Engineer: The target is the heme ABC exporter ATP-binding protein CcmA from Alphaproteobacteria: MLLSVDNLSVSRGGISLFEGLNFTVSTGEFVLINGGNGVGKTSLLRSIAGLQPIDKGKIAINADNFIFAGDANGIKTSLTVLENLRFWSAIFGGKNLHEALEKFQLRRLKNRFSGKLSAGQKRRLSLARLLLTDRPIWLLDEPTVSLDKRSMQQFSKILKNHLEAGGAAVVATHIDLGLTLSSLSINLEDYQMENGNINASAKAFL

The starting nanobody, numbered sequentially like the target, is: QVQLVESGGGLVQPGRSLRLSCAASGYDEGFNLMAWYRQAPGKQRELVASIYSNGNTKYADSVKGRFTISRDNGKNTVYLQMNSLKPEDTAVYYCNVGGGFYWGQGTQVTVSS

Computed backbone of the complex, before any changes:
């Protein structure tokens, strides 16, 4: 088991997003997180990645076993595309940059400052980190947003290959990725607070 | 924009102690999971210790019993107390949040001789 989420509750700005979420992720498993905008998909992934506090419950994940590919966060905008990739490659053991540049169509952009990239180009750069690591768990926040059809198809192949190799993924998206290997689909709207059960649990511990 | 600033590195003799700190800024709600990594020349960056906001910790086997990770949630600061230092602890030590999503610039620890 690579990830365990137990009785998780998360808020943002003092407003509850979801409560009492439970699931696990093992090798080869793909968990799809869906629901409307604002339901807490990004907050869930950020909480798993340790980038955001939680209200209740626990998350069991090895800090060394995952990589988070969110929006433009984590891209060093004062560095070129190539400099960003070299930084990540050095962190992850010097993996070959050629595949990342080729498969995400970044070769012509390699010397461009990342702050000058379009939204789609920034998305491709953010996703290119996935090819520079052997970490088993991919935490992906709307990975195909701003991608054209070709880039989306290439990403779907990359994800499929990762899962077939025994990797895992938790993917927040509102669109169909065209994958037939989804192991679990979670709609966060099913976990919105309507009855106050979290308050009873908190009282039991106080 | 998140910034991580490490401090407390230096040159020490074997058997002595150092305390590293990492201050995180640029995010008002705080981080649930903070970690220390290290990288020796020619080697991969490795996880040394991690700590959740609730105080739960994890350590690499090579440092258990010698290193202690702690945090001050009010300051968004994580600490690494390193006791009984050995030459093999020589590395650049990095603060990390988000499983490699944000990294500091690192602080050098050298255990001579």
């Amino acid at each position: 088991m690579l990830l365990s989420v137990d009785n998780l509750s998360v808020s943002r700005g003092g407003i509850s997003l979801f409560e009492g979420l439970n699931f696990t992720v093992s090798t080869g498993e793909f968990v799809l997180i869906n629901g409307g905008n604002g339901v807490g998909k990004t907050s869930l992934l950020r909480s798993i990645a340790g980038l955001q506090p939680i209200d209740k419950g626990k998350i069991a994940i090895n800090a060394d076993n995952f990589i988070f590919a969110g929006d433009a966060n984590g891209i060093k905008t004062s560095l070129t595309v190539l400099e960003n990739l070299r930084f990540w490659s050095a962190i992850f053991g010097g993996k070959n940059l050629h595949e990342a540049l080729e498969k995400f169509q970044l070769r012509r952009l390699k010397n461009r400052f990342s702050g000058k990239l379009s939204a789609g180009q920034k998305r491709r750069l953010s996703l290119a980190r996935l090819l520079l690591t052997d970490r088993p768990i991919w935490l992906l926040d709307e990975p195909t947003v701003s991608l054209d059809k070709r880039s989306m198809q290439q990403f779907s192949k990359i994800l499929k290959n990762h899962l077939e190799a025994g990797g895992a993924a938790v993917v927040a998206t509102h669109i169909d990725l065209g994958l037939t290997l989804s192991s679990l689909s979670i709609n966060l709207e099913d976990y919105q607070m309507e009855n106050g059960n979290i308050n009873a649990s908190a009282k039991a511990f106080l | 924009q998140v910034q991580l600033v490490e401090s407390g590195g230096g040159l020490v003799q074997p058997g002595r102690s150092l305390r590293l700190s990492c201050a995180a800024s640029g995010y008002d709600e705080g981080f649930n999971l903070m970690a220390w990594y290290r990288q020796a020349p020619g080697k991969q960056r490795e996880l040394v210790a991690s700590i959740y906001s609730n105080g739960n910790t994890k350590y690499a086997d090579s440092v258990k019993g010698r290193f202690t990770i702690s945090r001050d949630n009010g300051k968004n600061t994580v600490y690494l107390q390193m006791n009984s230092l050995k030459p093999e602890d020589t590395a650049v030590y990095y603060c990390n949040v988000g499983g490699g999503f944000y990294w500091g610039q690192g602080t050098q620890v050298t255990v001579s001789s």

Analyst: All structures and binding changes here are computed predictions, not measurements.

Engineer: In the binder's CDR1, N32 rests against target G50, and their backbones share a hydrogen bond. Does N32Y make a better or a worse binder?

Analyst: A better binder, by prediction, so it becomes the reference, the design we build on. Y32 keeps both G50 contacts, packs against target I54 and I59, and hydrogen bonds to the I59 backbone. The ring probably covers nonpolar surface that asparagine cannot reach.

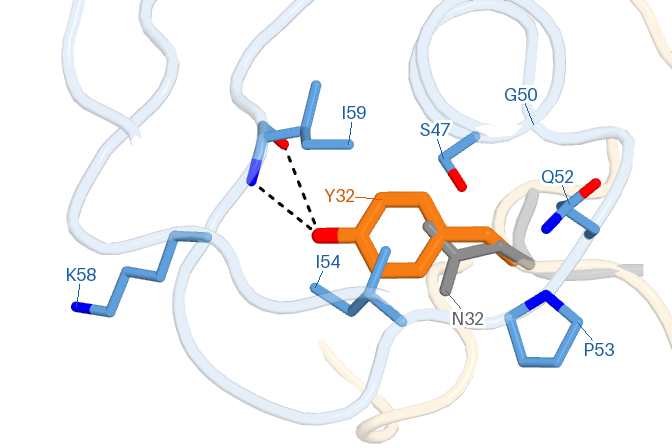
N32Y near target G50, I54 and I59, with the old side chain gray, the new one orange and target residues blue. Here and below, any dashes link polar atoms that lie close in one sampled model; the text goes by what most predictions agree on, which may be fewer bonds.

Engineer: Binder L33 pairs its backbone with target G50 and touches target A63, while the backbone of G99 in CDR3 bonds to target R135. If we make L33I+G99L, do we lose affinity?

Analyst: Yes, predicted affinity falls sharply, and the binder has no reliable placement. Branching near the backbone at 33 or bulk at 99 could disturb those hydrogen bonds, but the effects cannot be separated.

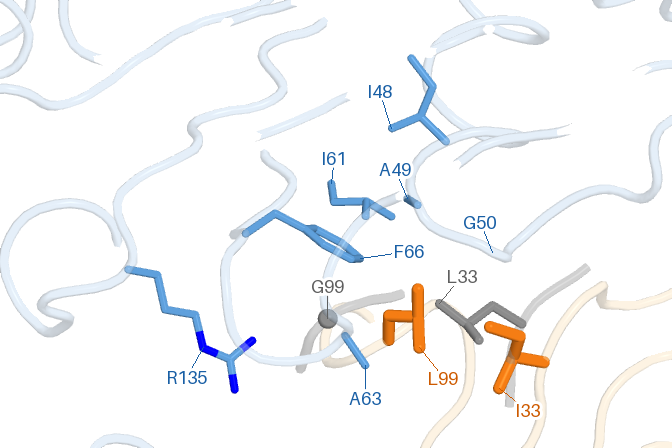
L33I+G99L beside target G50, A63 and R135.

Engineer: F101 in CDR3 lies against target F68, N73, G74 and R129. Does F101E weaken the interaction?

Analyst: Yes, the modelled interaction weakens greatly, leaving no dependable pose. Although target R129 offers a positive charge, glutamate probably cannot replace the ring's packing and is costly to bury.

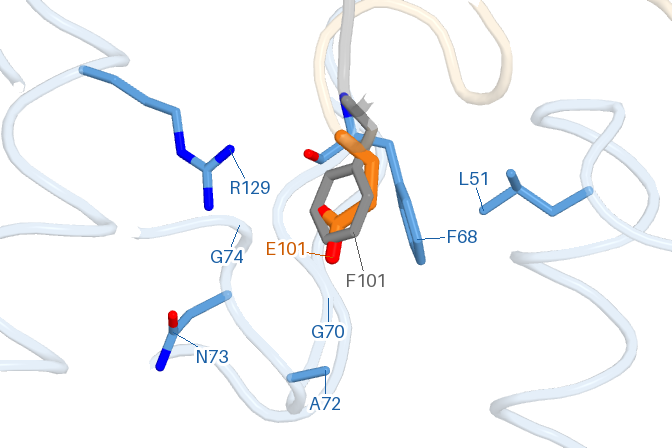
F101E among target F68, N73, G74 and R129.

Engineer: Binder Y32 contacts target G50, I54 and I59 and bonds to the I59 backbone. Where does Y32F stand relative to the reference?

Analyst: Far behind in predicted binding, with its placement uncertain. Phenylalanine lacks only the hydroxyl, which suggests that the hydrogen bond to target I59 is central to tyrosine's advantage.

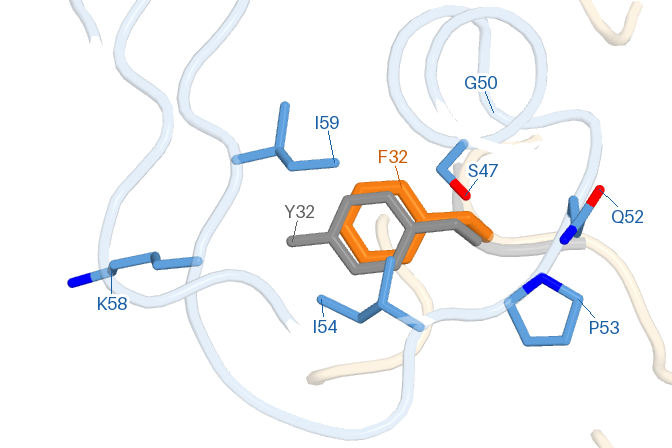
Y32F beside target G50, I54 and I59.

Engineer: In the reference, CDR1's Y27 hydrogen bonds to target R12, and binder L33 meets target G50 and A63. What's the effect of Y27M+L33F on binding?

Analyst: Strongly negative in the prediction, and no clear binding arrangement emerges. Methionine gives up tyrosine's hydroxyl, and phenylalanine may crowd the backbone pairing at target G50. Either could be responsible.

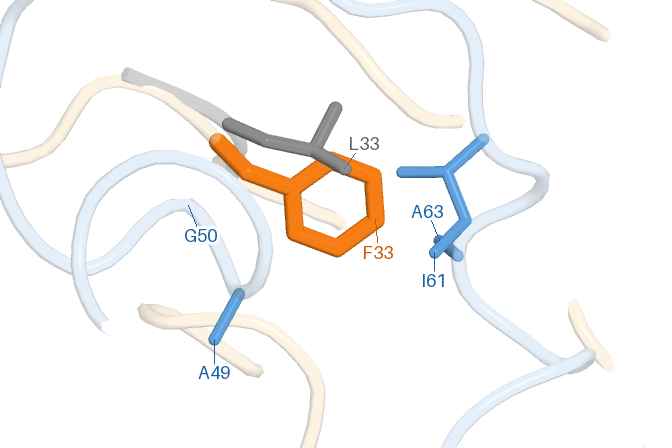
L33F near target G50 and A63, with the variant laid onto the earlier design's pose.

Engineer: E29 in CDR1 forms a salt bridge with target R12 and touches target P53. G98 in CDR3 pairs its backbone with target A49. After E29Q+G98W, does the binder attach better?

Analyst: No, it is expected to attach far less well, and its position is unresolved. Glutamine removes the salt bridge's charge, while tryptophan may not fit where the backbones approach so closely. Neither replacement is tested alone.

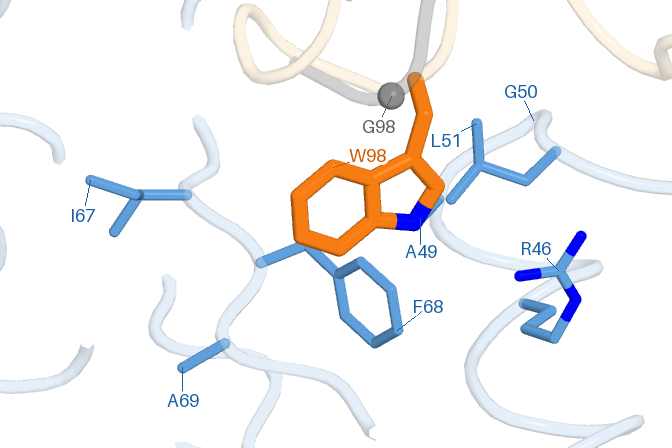
G98W near target A49, G50 and L51, with the variant laid onto the earlier design's pose.

Engineer: Binder A35 grazes target A63, and V97 in CDR3 sits against target L51. Does A35V+V97I give a better or a worse binder?

Analyst: A much worse binder, as computed, without a trustworthy pose. Both replacements stay nonpolar but add bulk, so at least one site may have little spare room.

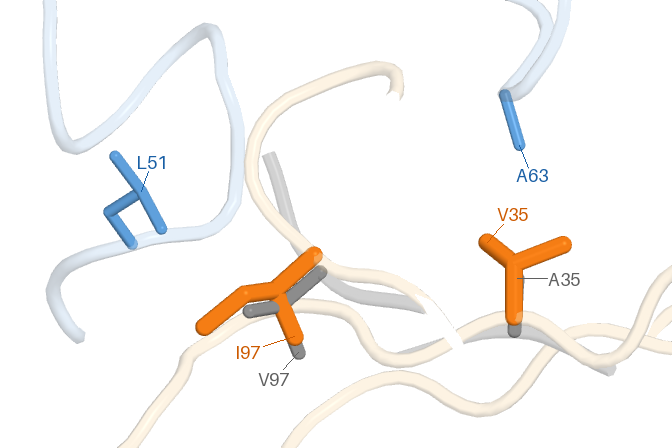
A35V+V97I beside target L51 and A63.

Engineer: Back at binder Y32, whose side chain reaches target I54 and I59, do we lose affinity with Y32G?

Analyst: Yes, predicted affinity drops steeply, and the binder cannot be placed with confidence. Glycine removes both ring and hydroxyl, and may also loosen the backbone that pairs with target G50.

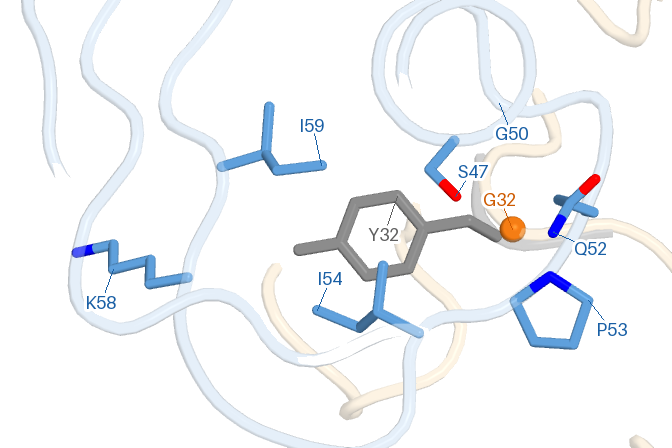
Y32G beside target G50, I54 and I59.

Engineer: The binder's K58, in CDR2, hydrogen bonds to target N62. Does K58N weaken the interaction?

Analyst: No, the modelled interaction tightens, and N32Y+K58N becomes the reference. N58 has no consistent target contact, but binder Y37, in the framework, gains a hydrogen bond to target D64. The shorter side chain may let this face settle better, though the contacts do not show how.

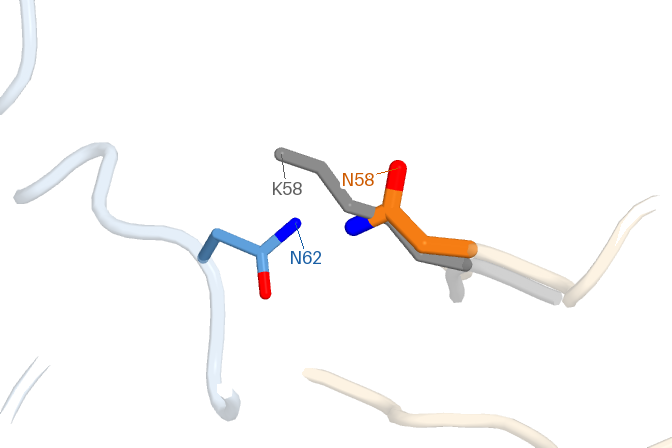
Binder K58N beside target N62.

Engineer: In this reference, binder F101 touches target L51, F68 and N73. Where does F101E stand now?

Analyst: Far behind the reference in predicted binding, again with no settled pose. The same result in both backgrounds supports the idea that this patch needs nonpolar packing.

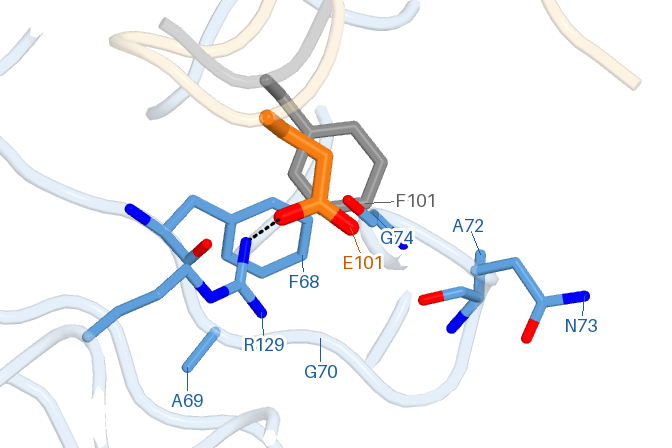
F101E near target F68, N73 and R129.

Engineer: F31 in CDR1 leans on target L51, and Y52 in CDR2 bonds to the backbone of target I61. What's the effect of F31Y+Y52N?

Analyst: Positive for predicted binding, so both replacements join the reference. Y31 still packs against target L51, while N52 loses the hydrogen bond and only brushes target I59. These contacts do not explain the gain, and neither replacement can take the credit alone.

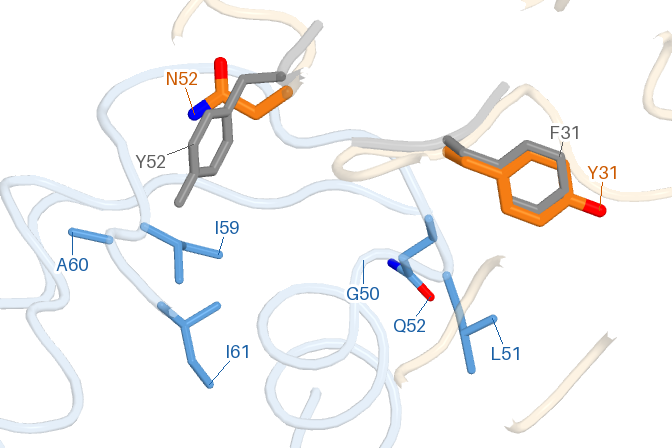
F31Y+Y52N near target L51, I59 and I61.

Engineer: G30 in CDR1 skims target L51, Q52 and P53, and binder L33 still meets target G50 and A63. After G30S+L33S, does the binder attach better?

Analyst: No, modelled attachment is far poorer, with no convincing placement. Serine at 33 probably sacrifices leucine's nonpolar packing, and at 30 it may restrict a bend that glycine allows. Their shares are unknown.

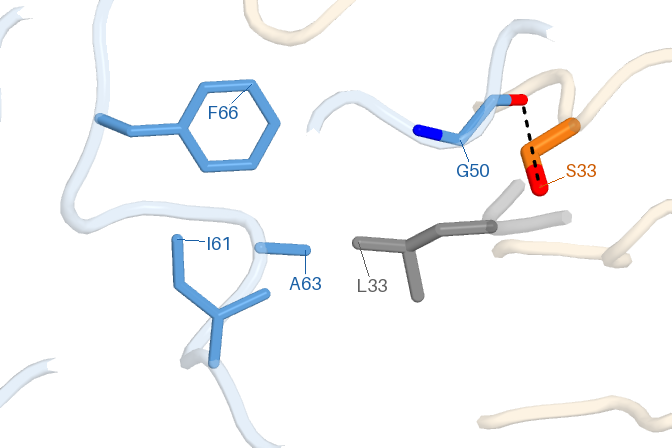
L33S beside target G50, A63 and F66.

Engineer: Binder N52 makes only glancing contact with target I59. Does N52Q make a better or a worse binder?

Analyst: A worse binder, by prediction. Binder Q52 bonds to the target I59 backbone and binder L33 gains contact with target F66, but binder G98 loses its backbone bond to target A49. The longer side chain may shift the binder, gaining local contacts at the cost of a more useful one.

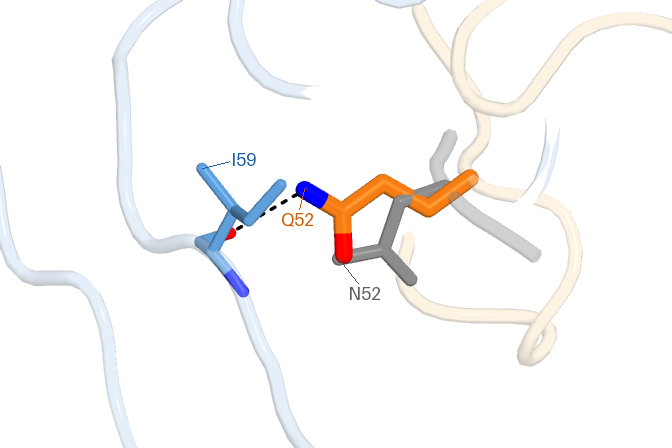
Binder N52Q beside target I59.

Engineer: S50 in CDR2 just reaches target A63. If we make S50V, do we lose affinity?

Analyst: Yes, computed affinity falls a long way. V50 still only grazes target A63, while binder Y32 loses its bond to target I59 and binder F101 loses contact with target L51. The branched side chain may disturb how the whole binding face sits.

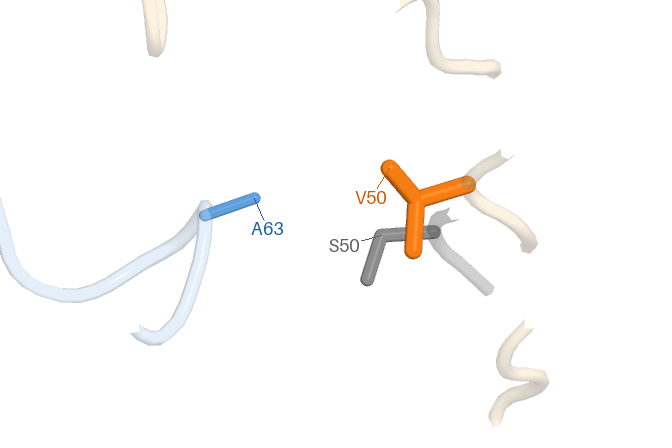
Binder S50V beside target A63.

Engineer: Binder Y31 rests on target L51. Does Y31V weaken the interaction?

Analyst: Yes, the predicted interaction is much weaker. V31 only skims target G50, L51, Q52 and P53, and the backbone bond between binder G98 and target A49 disappears. Phenylalanine and tyrosine both pack against L51, so valine probably lacks the reach and breadth of a ring.

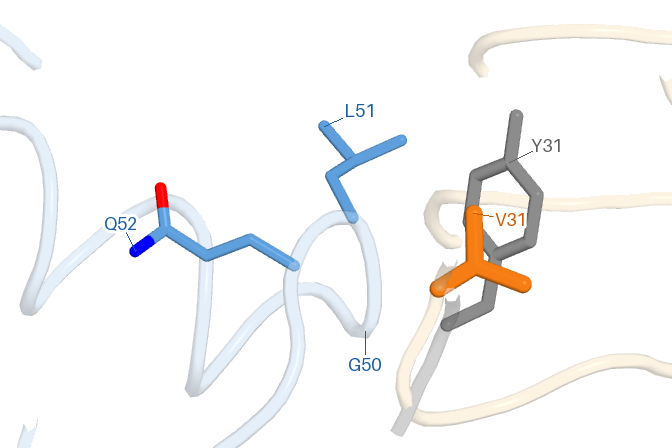
Y31V near target G50, L51 and Q52.

Engineer: Binder L33 retains its backbone bond to target G50 and its packing against target A63. Where does L33Y stand relative to the reference?

Analyst: Far behind in modelled binding, with no reliable pose. Here position 33 changes alone, and the likely reason is that tyrosine is too large for the space leucine fills.

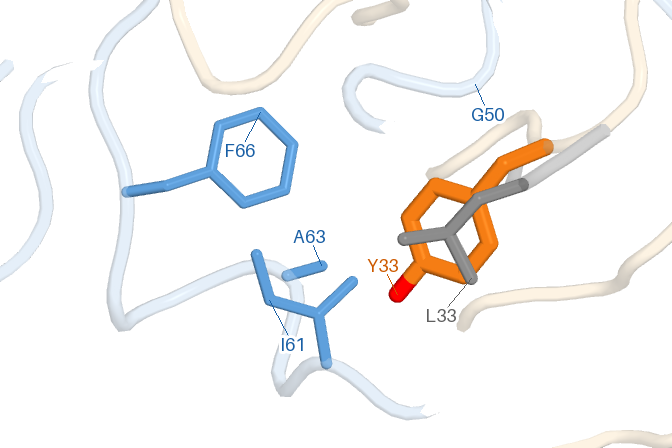
L33Y among target G50, I61, A63 and F66.

Engineer: Which design is best overall?

Analyst: The one carrying F31Y+N32Y+Y52N+K58N. It is predicted to bind far better than the start, with a confidently modelled interface: QVQLVESGGGLVQPGRSLRLSCAASGYDEGYYLMAWYRQAPGKQRELVASINSNGNTNYADSVKGRFTISRDNGKNTVYLQMNSLKPEDTAVYYCNVGGGFYWGQGTQVTVSS

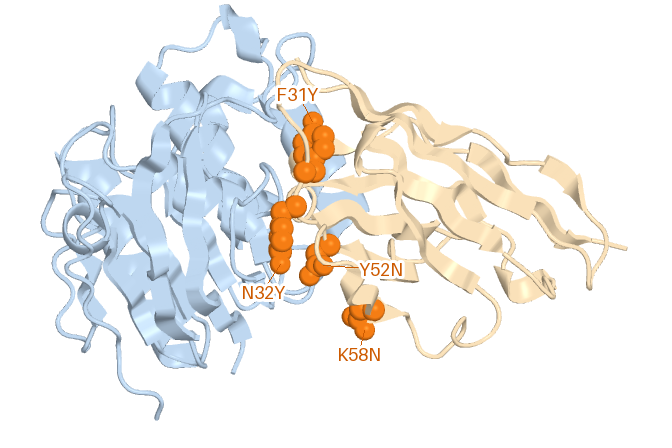
The final complex, with the target pale blue, the binder pale orange and side chains that differ from the start as orange spheres.

Engineer: What does this target want from a binder?

Analyst: The predictions favor a close fit around target A49, G50 and L51. Binder Y32 and L33 pair their backbones with G50, binder G98 pairs with A49, and binder Y31, V97, F101 and Y102 surround L51. The preferred side chains are an aromatic ring at 31, tyrosine with its hydroxyl at 32, leucine at 33 and phenylalanine over an acid at 101.

Around that center, binder Y37 bonds to target A63, D64 and R135, binder L47 lies against target A63 and D64, and binder W103 covers target F87 and I91. Binder D28 adds a salt bridge to target R46. No variant tests these positions.

In CDR2, the predictions favor small polar residues, S50, N52 and N58, even though they hardly contact the target. They argue against valine at 31 or 50, glutamine at 52 and tyrosine at 33. Added bulk at 35 or 97 to 99 also looks risky, although that evidence comes only from paired replacements.